Shaping a helical minibinder for an Actinocorallia cupin

A protein surface rich in charged side chains poses an awkward chemical problem. Water already satisfies those charges, so a binder must replace the water with well-placed partners while covering whatever nonpolar surface is available. The site here, on a cupin domain-containing protein from Actinocorallia, was of this kind: strands and loops carrying many acidic residues, a little positive charge, and some isoleucines and glycines.

The target sequence was: MSFVVHVADAVLEASGDGTAAAVLHEAGGVERGIWEIEPGTATDIEADEIFVVIEGRATIVIEDGPTLEVGPGDVCVFDKGARTTWHVHERLRKVYQITGSGG

The starting design, an 89-residue minibinder with three helices, was: EEEVRTREDFDRLYERYEEPIDRAYERLPAEEDPNSEEAKETRRLLREIRETFRQMYRIANRDPEDPEDRRRLRELQRRLMRLLRELLQ

Co-folded model of the target and the binder:
Amino acid sequence: MSFVVHVADAVLEASGDGTAAAVLHEAGGVERGIWEIEPGTATDIEADEIFVVIEGRATIVIEDGPTLEVGPGDVCVFDKGARTTWHVHERLRKVYQITGSGG
Amino acid sequence: EEEVRTREDFDRLYERYEEPIDRAYERLPAEEDPNSEEAKETRRLLREIRETFRQMYRIANRDPEDPEDRRRLRELQRRLMRLLRELLQ
Repeated sequence: MSFVVHVADAVLEASGDGTAAAVLHEAGGVERGIWEIEPGTATDIEADEIFVVIEGRATIVIEDGPTLEVGPGDVCVFDKGARTTWHVHERLRKVYQITGSGG
Repeated sequence: EEEVRTREDFDRLYERYEEPIDRAYERLPAEEDPNSEEAKETRRLLREIRETFRQMYRIANRDPEDPEDRRRLRELQRRLMRLLRELLQ
């Protein structure tokens, strides 16, 4: 099915931990959607992922890797298993694609 | 199954299931079939497993002696094992 979504206006389902998401499309082991996180500090273990930041700003510290500064218009790539600490400075909304290993 | 308390405990558990999870992703059809109940259930399980691992990782990076965090980790681990059992049947 073909459609269009204006990212800033998308309605996301809150997870109760300061994040929210909507899955827009799935095929094979690939998931595509919109994700949002409130300001604060969070640690995560990341999937094989590419995303573009639409709103917000964050510093992402990758264990044994680079420190990334991301903001609107930036594309970020995570290798599967990256251990991250997000320092979210402004509420951040991104469009993402996550690929499962076999995908 | 050993109780996860620390970051190292989490890493061992995560690594143990990496290959079985990869094989489950490989079974998913390349084209989405919205009426395939088997594919829908597999995607649901994989998504829930991924999110449960993320929640466990966040707590495993905190104080391993905090009683509330230990209780929450045990709950998440029970959920994770239930999901994995269902996925890998």

All structures were computed, and the effect of each mutation was inferred from predictions rather than measured. Each mutant was made from the parent, the best design up to that point, and compared with it. Residues below belong to the binder unless marked as the target's.

The first mutant combined E41R in helix 2 with R82Q in helix 3. Neither original residue had a steady contact with the target. Predicted affinity stayed about the same, and the parent was kept. The new side chains made no steady contacts either, which probably explains why even a charge reversal mattered so little.

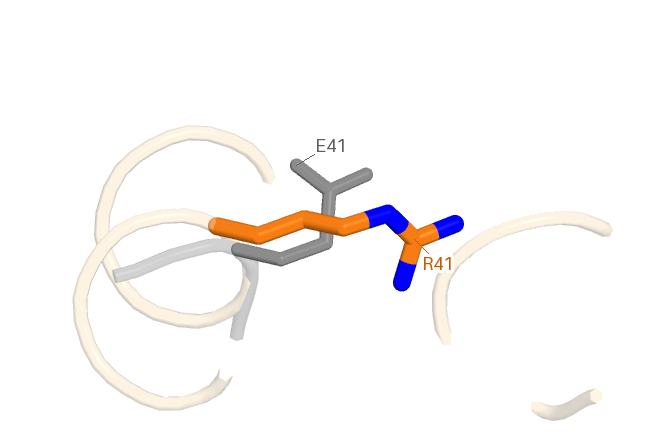
E41R, with no target residue near enough to draw; close-ups show old side chains in gray, new ones in orange and target residues in blue. In every panel, a dashed line is a polar contact in that particular model; the text counts only contacts that most of the models share.

Next came P29A, E32P and E41R. P29 had formed a backbone hydrogen bond with target G28, E32 had rested against target E26, and E41 lay outside the interface. There was no real change in predicted affinity, so the parent remained. A29 only grazed G28, P32 had no steady partner, and R43 lost its hydrogen bond to G28. However, L28 reached target G29 and R43 paired with target E26, so gains may have offset losses.

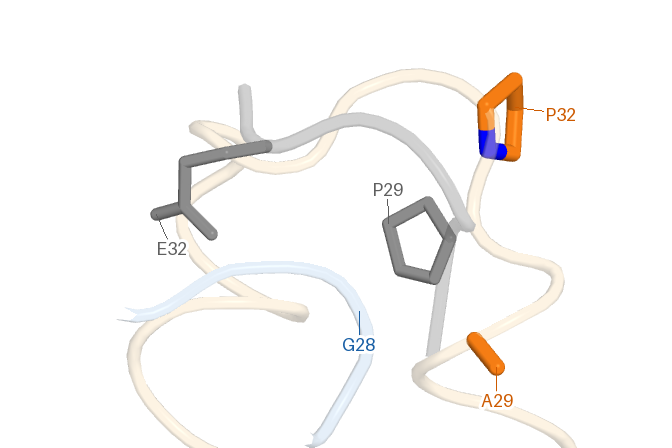
P29A and E32P near target G28, with the old binder overlaid on the new pose.

Y14V, Y25R and Y57I replaced three tyrosines together. Y14 had lain against target I45, Y25 across target G29 and G100, and Y57 over target T43, D44, I45 and R83. Predicted affinity decreased sharply, and the mutant was discarded. The model could not place it reliably on the target. Losing so much flat aromatic surface was a plausible cause, though no single tyrosine could be blamed.

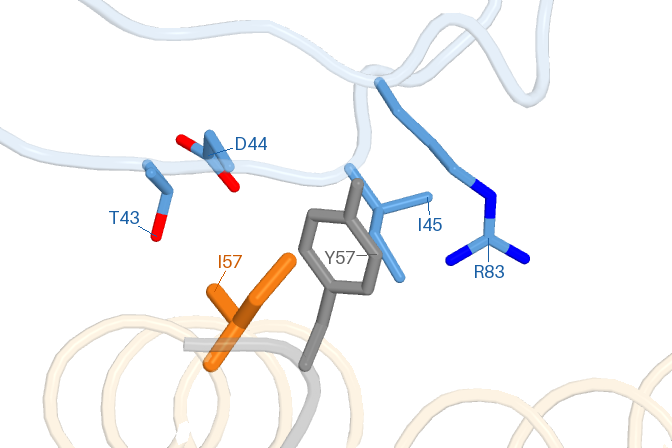
Y57I beside target T43, D44, I45 and R83.

Another mutant carried E32L, R54Y and R58H. E32 had touched target E26, while in helix 2, R54 had hydrogen-bonded to the backbone of target I45 and R58 had formed a salt bridge with target D17. A large decrease in predicted affinity ruled it out. No dependable binding geometry emerged; removing two positive charges that faced an acidic surface may have been responsible.

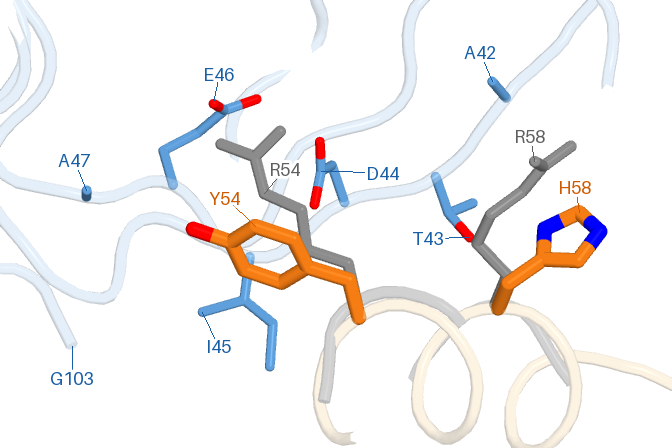
R54Y and R58H along target residues A42 to A47.

F10R, E26L and R47E followed. F10 had packed against target I45, the binder's own E26 had no steady partner, and R47 had bridged target E26 and E31. Predicted affinity fell steeply, leaving the parent in place. The binding mode became uncertain. A charge beside the nonpolar I45 and a carboxylate facing two others could each have been costly.

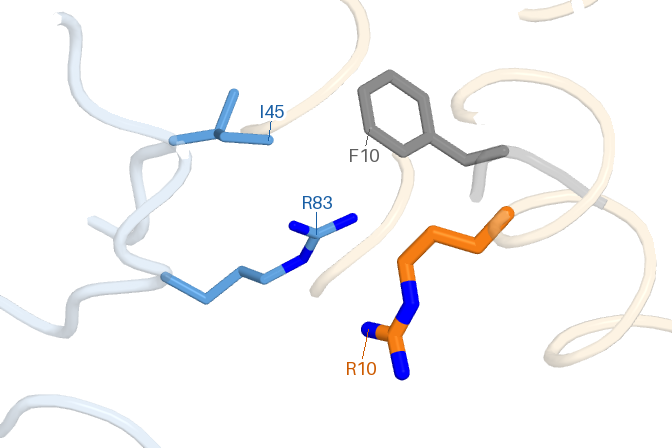
F10R near target I45 and R83, with the mutant overlaid on the parent's pose.

Y14F and D22W both lay in helix 1. Y14 had contacted target I45, and D22 had made a salt bridge with target K80 and a hydrogen bond with target S101. This pair also greatly decreased predicted affinity and was dropped. Without a reliable complex, the cause remained open. Exchanging a small acid for a bulky indole was the more drastic change, but the tyrosine hydroxyl could also have mattered.

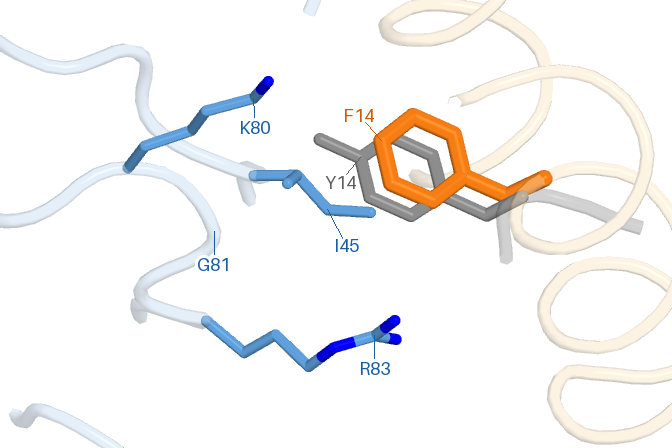
Y14F among target I45, K80, G81 and R83.

The next mutant brought together E18D, R54K and D63N. E18 had only brushed target K80, R54 had donated its hydrogen bond to the target I45 backbone, and D63 sat in a loop without a steady contact. Predicted affinity increased, and this became the parent. D18 formed a salt bridge with K80. K54 kept the backbone bond, packed against target D44 and bridged both D44 and target E46, while N63 stayed out of contact. The shorter side chains seemed to position the same charges better, although the gain could not be assigned to one mutation.

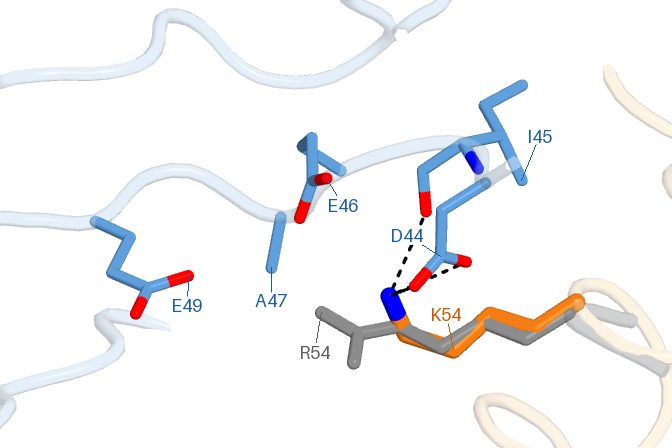
R54K beside target D44, I45, E46, A47 and E49.

E15A removed a helix 1 glutamate that had no steady target contact. Predicted affinity hardly moved, and the mutation was not kept. A15 likewise found no partner, and Y25 lost a contact with target S101 at no evident cost.

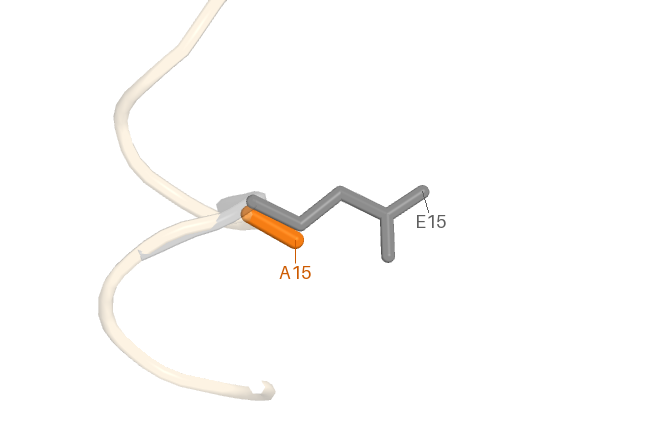
E15A, with no target residue close enough to show.

R7Y, D11Q and E26K were then tested. R7 had bridged target E63 while lying against the like-charged target R83, D11 had bridged R83, and binder E26 had been free. The result was essentially unchanged predicted affinity, so the parent stood. Y7 still packed against R83, Q11 had no steady contact, and K26 skimmed target S101. Both salt bridges disappeared, as did that between R58 and target D17, but Y57 and N61 gained hydrogen bonds to R83. Those bonds, and relief of the arginine repulsion, may have compensated.

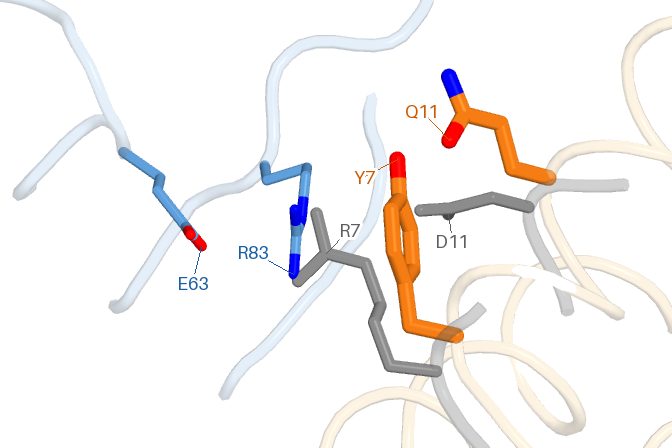
R7Y and D11Q near target E63 and R83.

In the mutant with R7Q, K54Y and N61F, the outgoing R7 had contacted target E63 and R83, K54 had engaged target D44, I45 and E46, and N61 had just reached target T43. Predicted affinity decreased greatly, and the mutant was set aside. It had no well-defined placement. Both mutants with Y54 had now fared badly, suggesting that this acidic patch suited a cation better than a ring, though other mutations accompanied it each time.

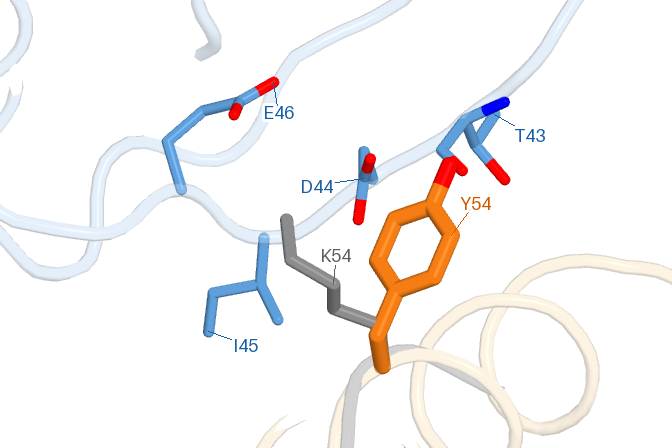
K54Y near target T43, D44, I45 and E46, with the mutant overlaid on the parent's pose.

Y57I was then tried alone. In this parent, Y57 covered target D44, I45 and R83. Predicted affinity decreased, so tyrosine was retained. I57 still touched D44 and I45 but no longer R83, and a new hydrogen bond from N61 to target T43 did not make up the difference. The short, branched side chain apparently could not span the same surface as the ring.

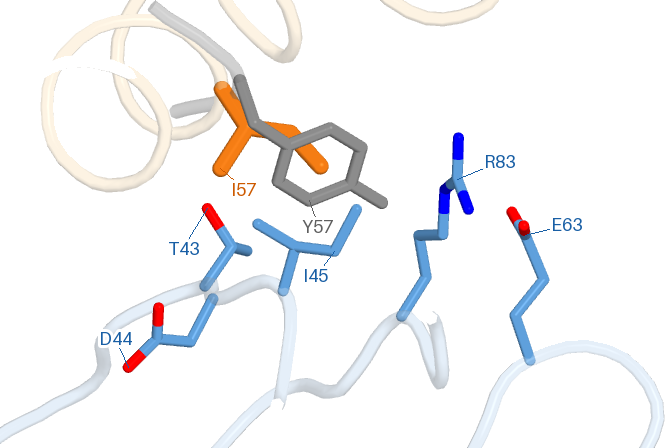
Y57I with target T43, D44, I45, E63 and R83.

F10K and F53M changed two phenylalanines, of which F10 had packed against target I45 and F53 had lightly touched it. Predicted affinity dropped a long way, and neither mutation was kept. The model found no convincing arrangement for the complex. As with F10R, a charge beside I45 was a likely burden, but the loss of F53 may also have disturbed packing between the helices.

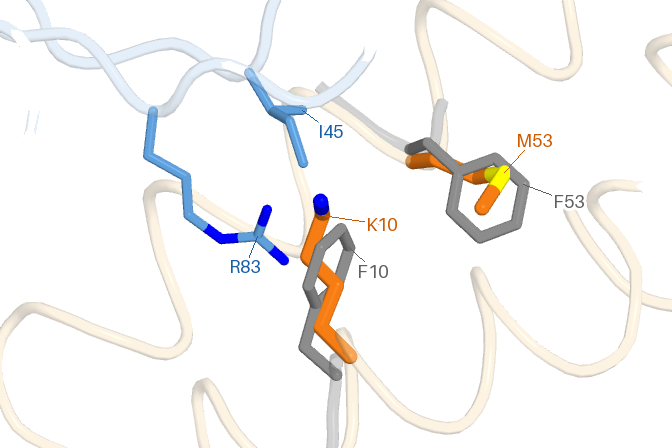
F10K and F53M near target I45 and R83, with the mutant overlaid on the parent's pose.

R50L replaced a helix 2 arginine that had formed a salt bridge with target E31. A decrease in predicted affinity left the parent unchanged. L50 packed against target S101 instead, and the bridges from K54 to target E46 and from R58 to target D17 also vanished. The new packing seemed a poor exchange for charge pairing on this acidic face.

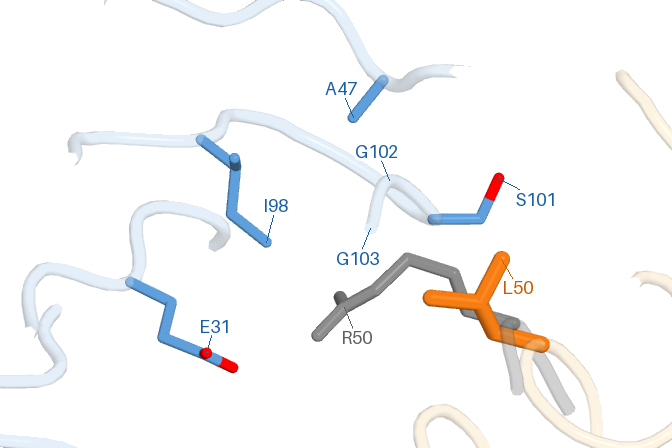
R50L among target E31, A47, I98 and S101.

R43A shortened another helix 2 arginine, which had lain against target E26 and hydrogen-bonded to the backbone of target G28. Predicted affinity increased, making this the new parent. A43 scarcely touched E26, and Y14 gained contact with target G81. Meanwhile R47 lost its bridge to target E31, R58 its bridge to target D17, and K54 its packing against target D44. The contacts did not readily explain the gain; perhaps a smaller side chain let the binder settle more comfortably.

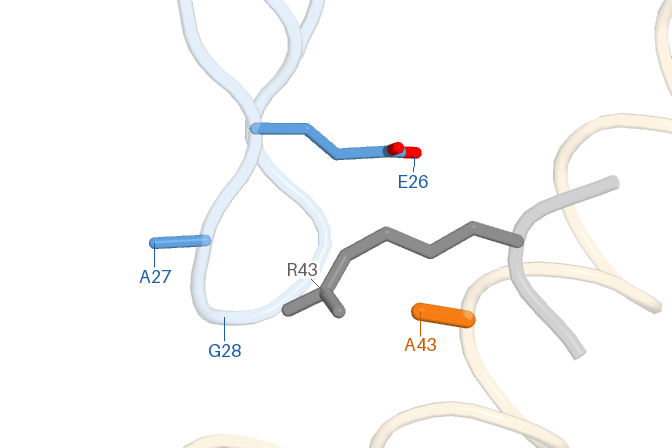
R43A beside target E26, A27 and G28.

E51I altered a helix 2 position with no steady target contact. Predicted affinity held level, and the mutation was not adopted. I51 also stayed clear of the target. Among several shifts elsewhere, R47 switched from target E26 to E31 and R58 regained target D17, suggesting that these long side chains had interchangeable partners.

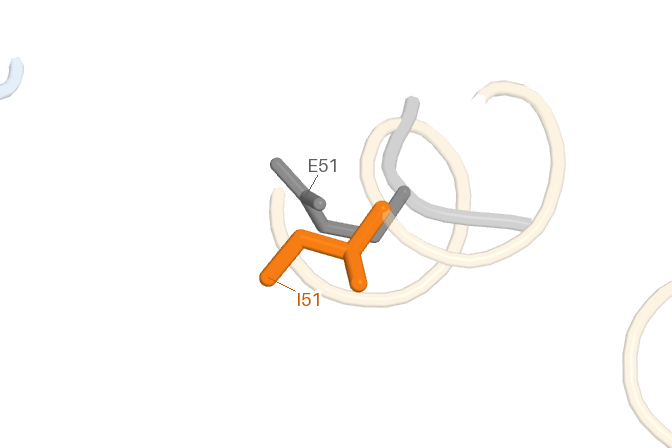
E51I, with no target residue within drawing range.

F10W, Y14K and R58E came next. F10 had packed against target I45, Y14 against target I45 and G81, and R58 had by now paired with target D44. The decrease in predicted affinity was large, and the parent was kept. The binder shifted on the target: W10 still met I45, but K14 turned to target G102 and G103, and E58 only grazed target T43. D18 lost its bridge to target K80, and K54 its bridge to target E46. Uncovering part of I45 and placing an acid near D44 probably both contributed.

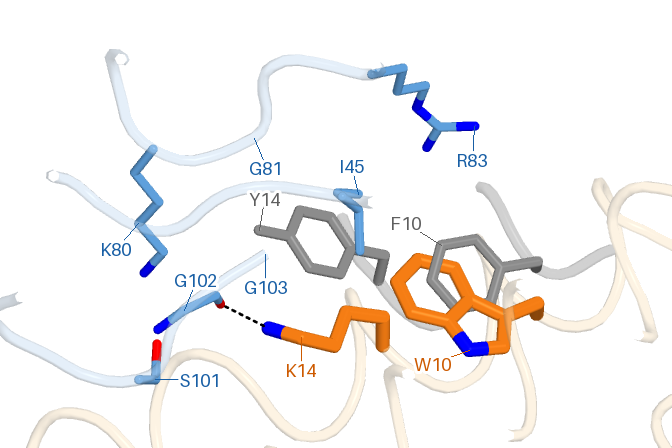
Y14K and F10W with target I45, K80, G81, R83 and S101 to G103.

P29A was then paired with E37P. Neither P29 nor E37 had a steady target contact in this parent. Predicted affinity increased, and both mutations were carried forward. A29 brushed target G28, while P37 remained out of contact. L28 gained packing against target G29, and K40 formed a salt bridge and a backbone hydrogen bond with target E26, which R47 released. Proline often suits the start of a helix, so P37 may have steadied helix 2. Since P29A had appeared earlier in a neutral mutant, the benefit may have depended on E37P or on the changed parent.

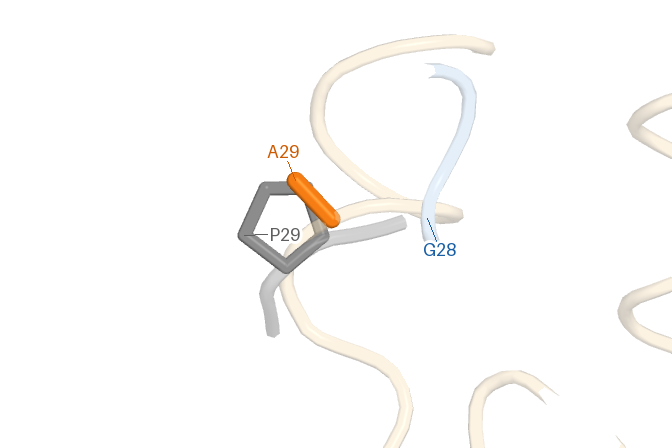
P29A beside target G28.

A43G and K54P both fell within helix 2. A43 now rested against target E26, and K54 bridged target D44 and E46 while bonding to the target I45 backbone. Predicted affinity decreased, and the mutant was rejected. G43 barely reached E26, and P54 packed against I45 without any of lysine's polar contacts. K40 lost its hold on E26, though R47 regained it, and E51 came close to the like-charged target E31. Besides the lost charge, glycine and proline both tend to destabilize the middle of a helix.

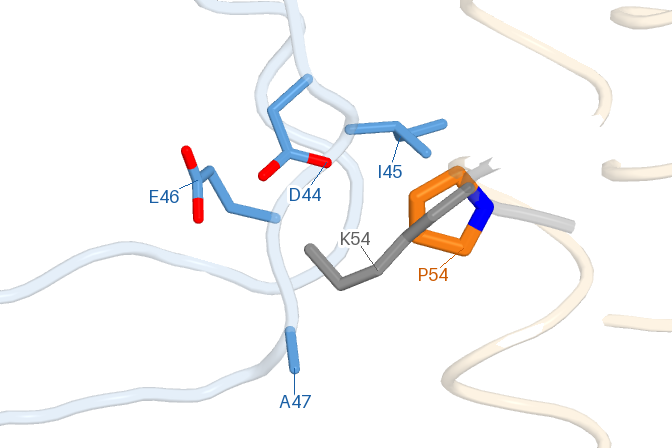
A43G's partner mutation, K54P, beside target D44, I45, E46 and A47.

The best design overall therefore carried E18D, P29A, E37P, R43A, R54K and D63N. Its predicted affinity was far higher than the starting design's, and its interface was modelled with confidence.

Its sequence was: EEEVRTREDFDRLYERYDEPIDRAYERLAAEEDPNSPEAKETARLLREIRETFKQMYRIANRNPEDPEDRRRLRELQRRLMRLLRELLQ

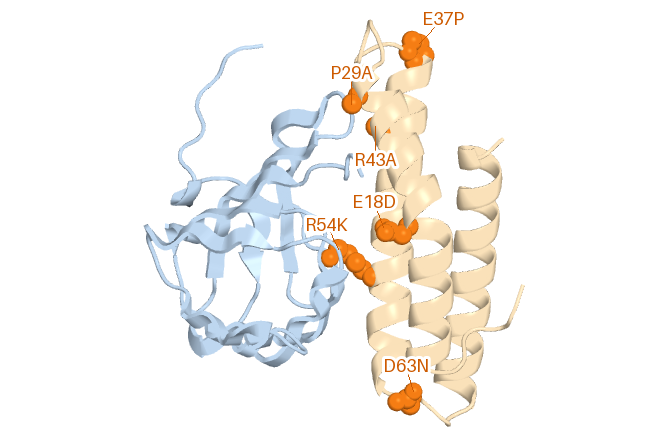
The final complex, with the target in pale blue, the binder in pale orange and side chains that differ from the start as orange spheres.

For this target, the predictions favored an aromatic cover over target I45, supplied by F10, Y14 and Y57, with Y25 and L28 lying against the target's glycines. Around that cover they favored complementary charges: K40 for target E26, R50 for target E31, K54 for target D44 and E46, R58 for target D44, and D18 and D22 for target K80. Position 43 did better with alanine than arginine, while the charge pairs at 7 and 11 appeared replaceable.

Single mutations gave the firmest evidence, supporting Y57, R50 and A43. Combined mutations argued less directly for avoiding charges at 10 and 14, acids at 47 and 58, bulk at 22, and tyrosine or proline at 54. The predictions favored keeping the rings and fine-tuning the side chains around them.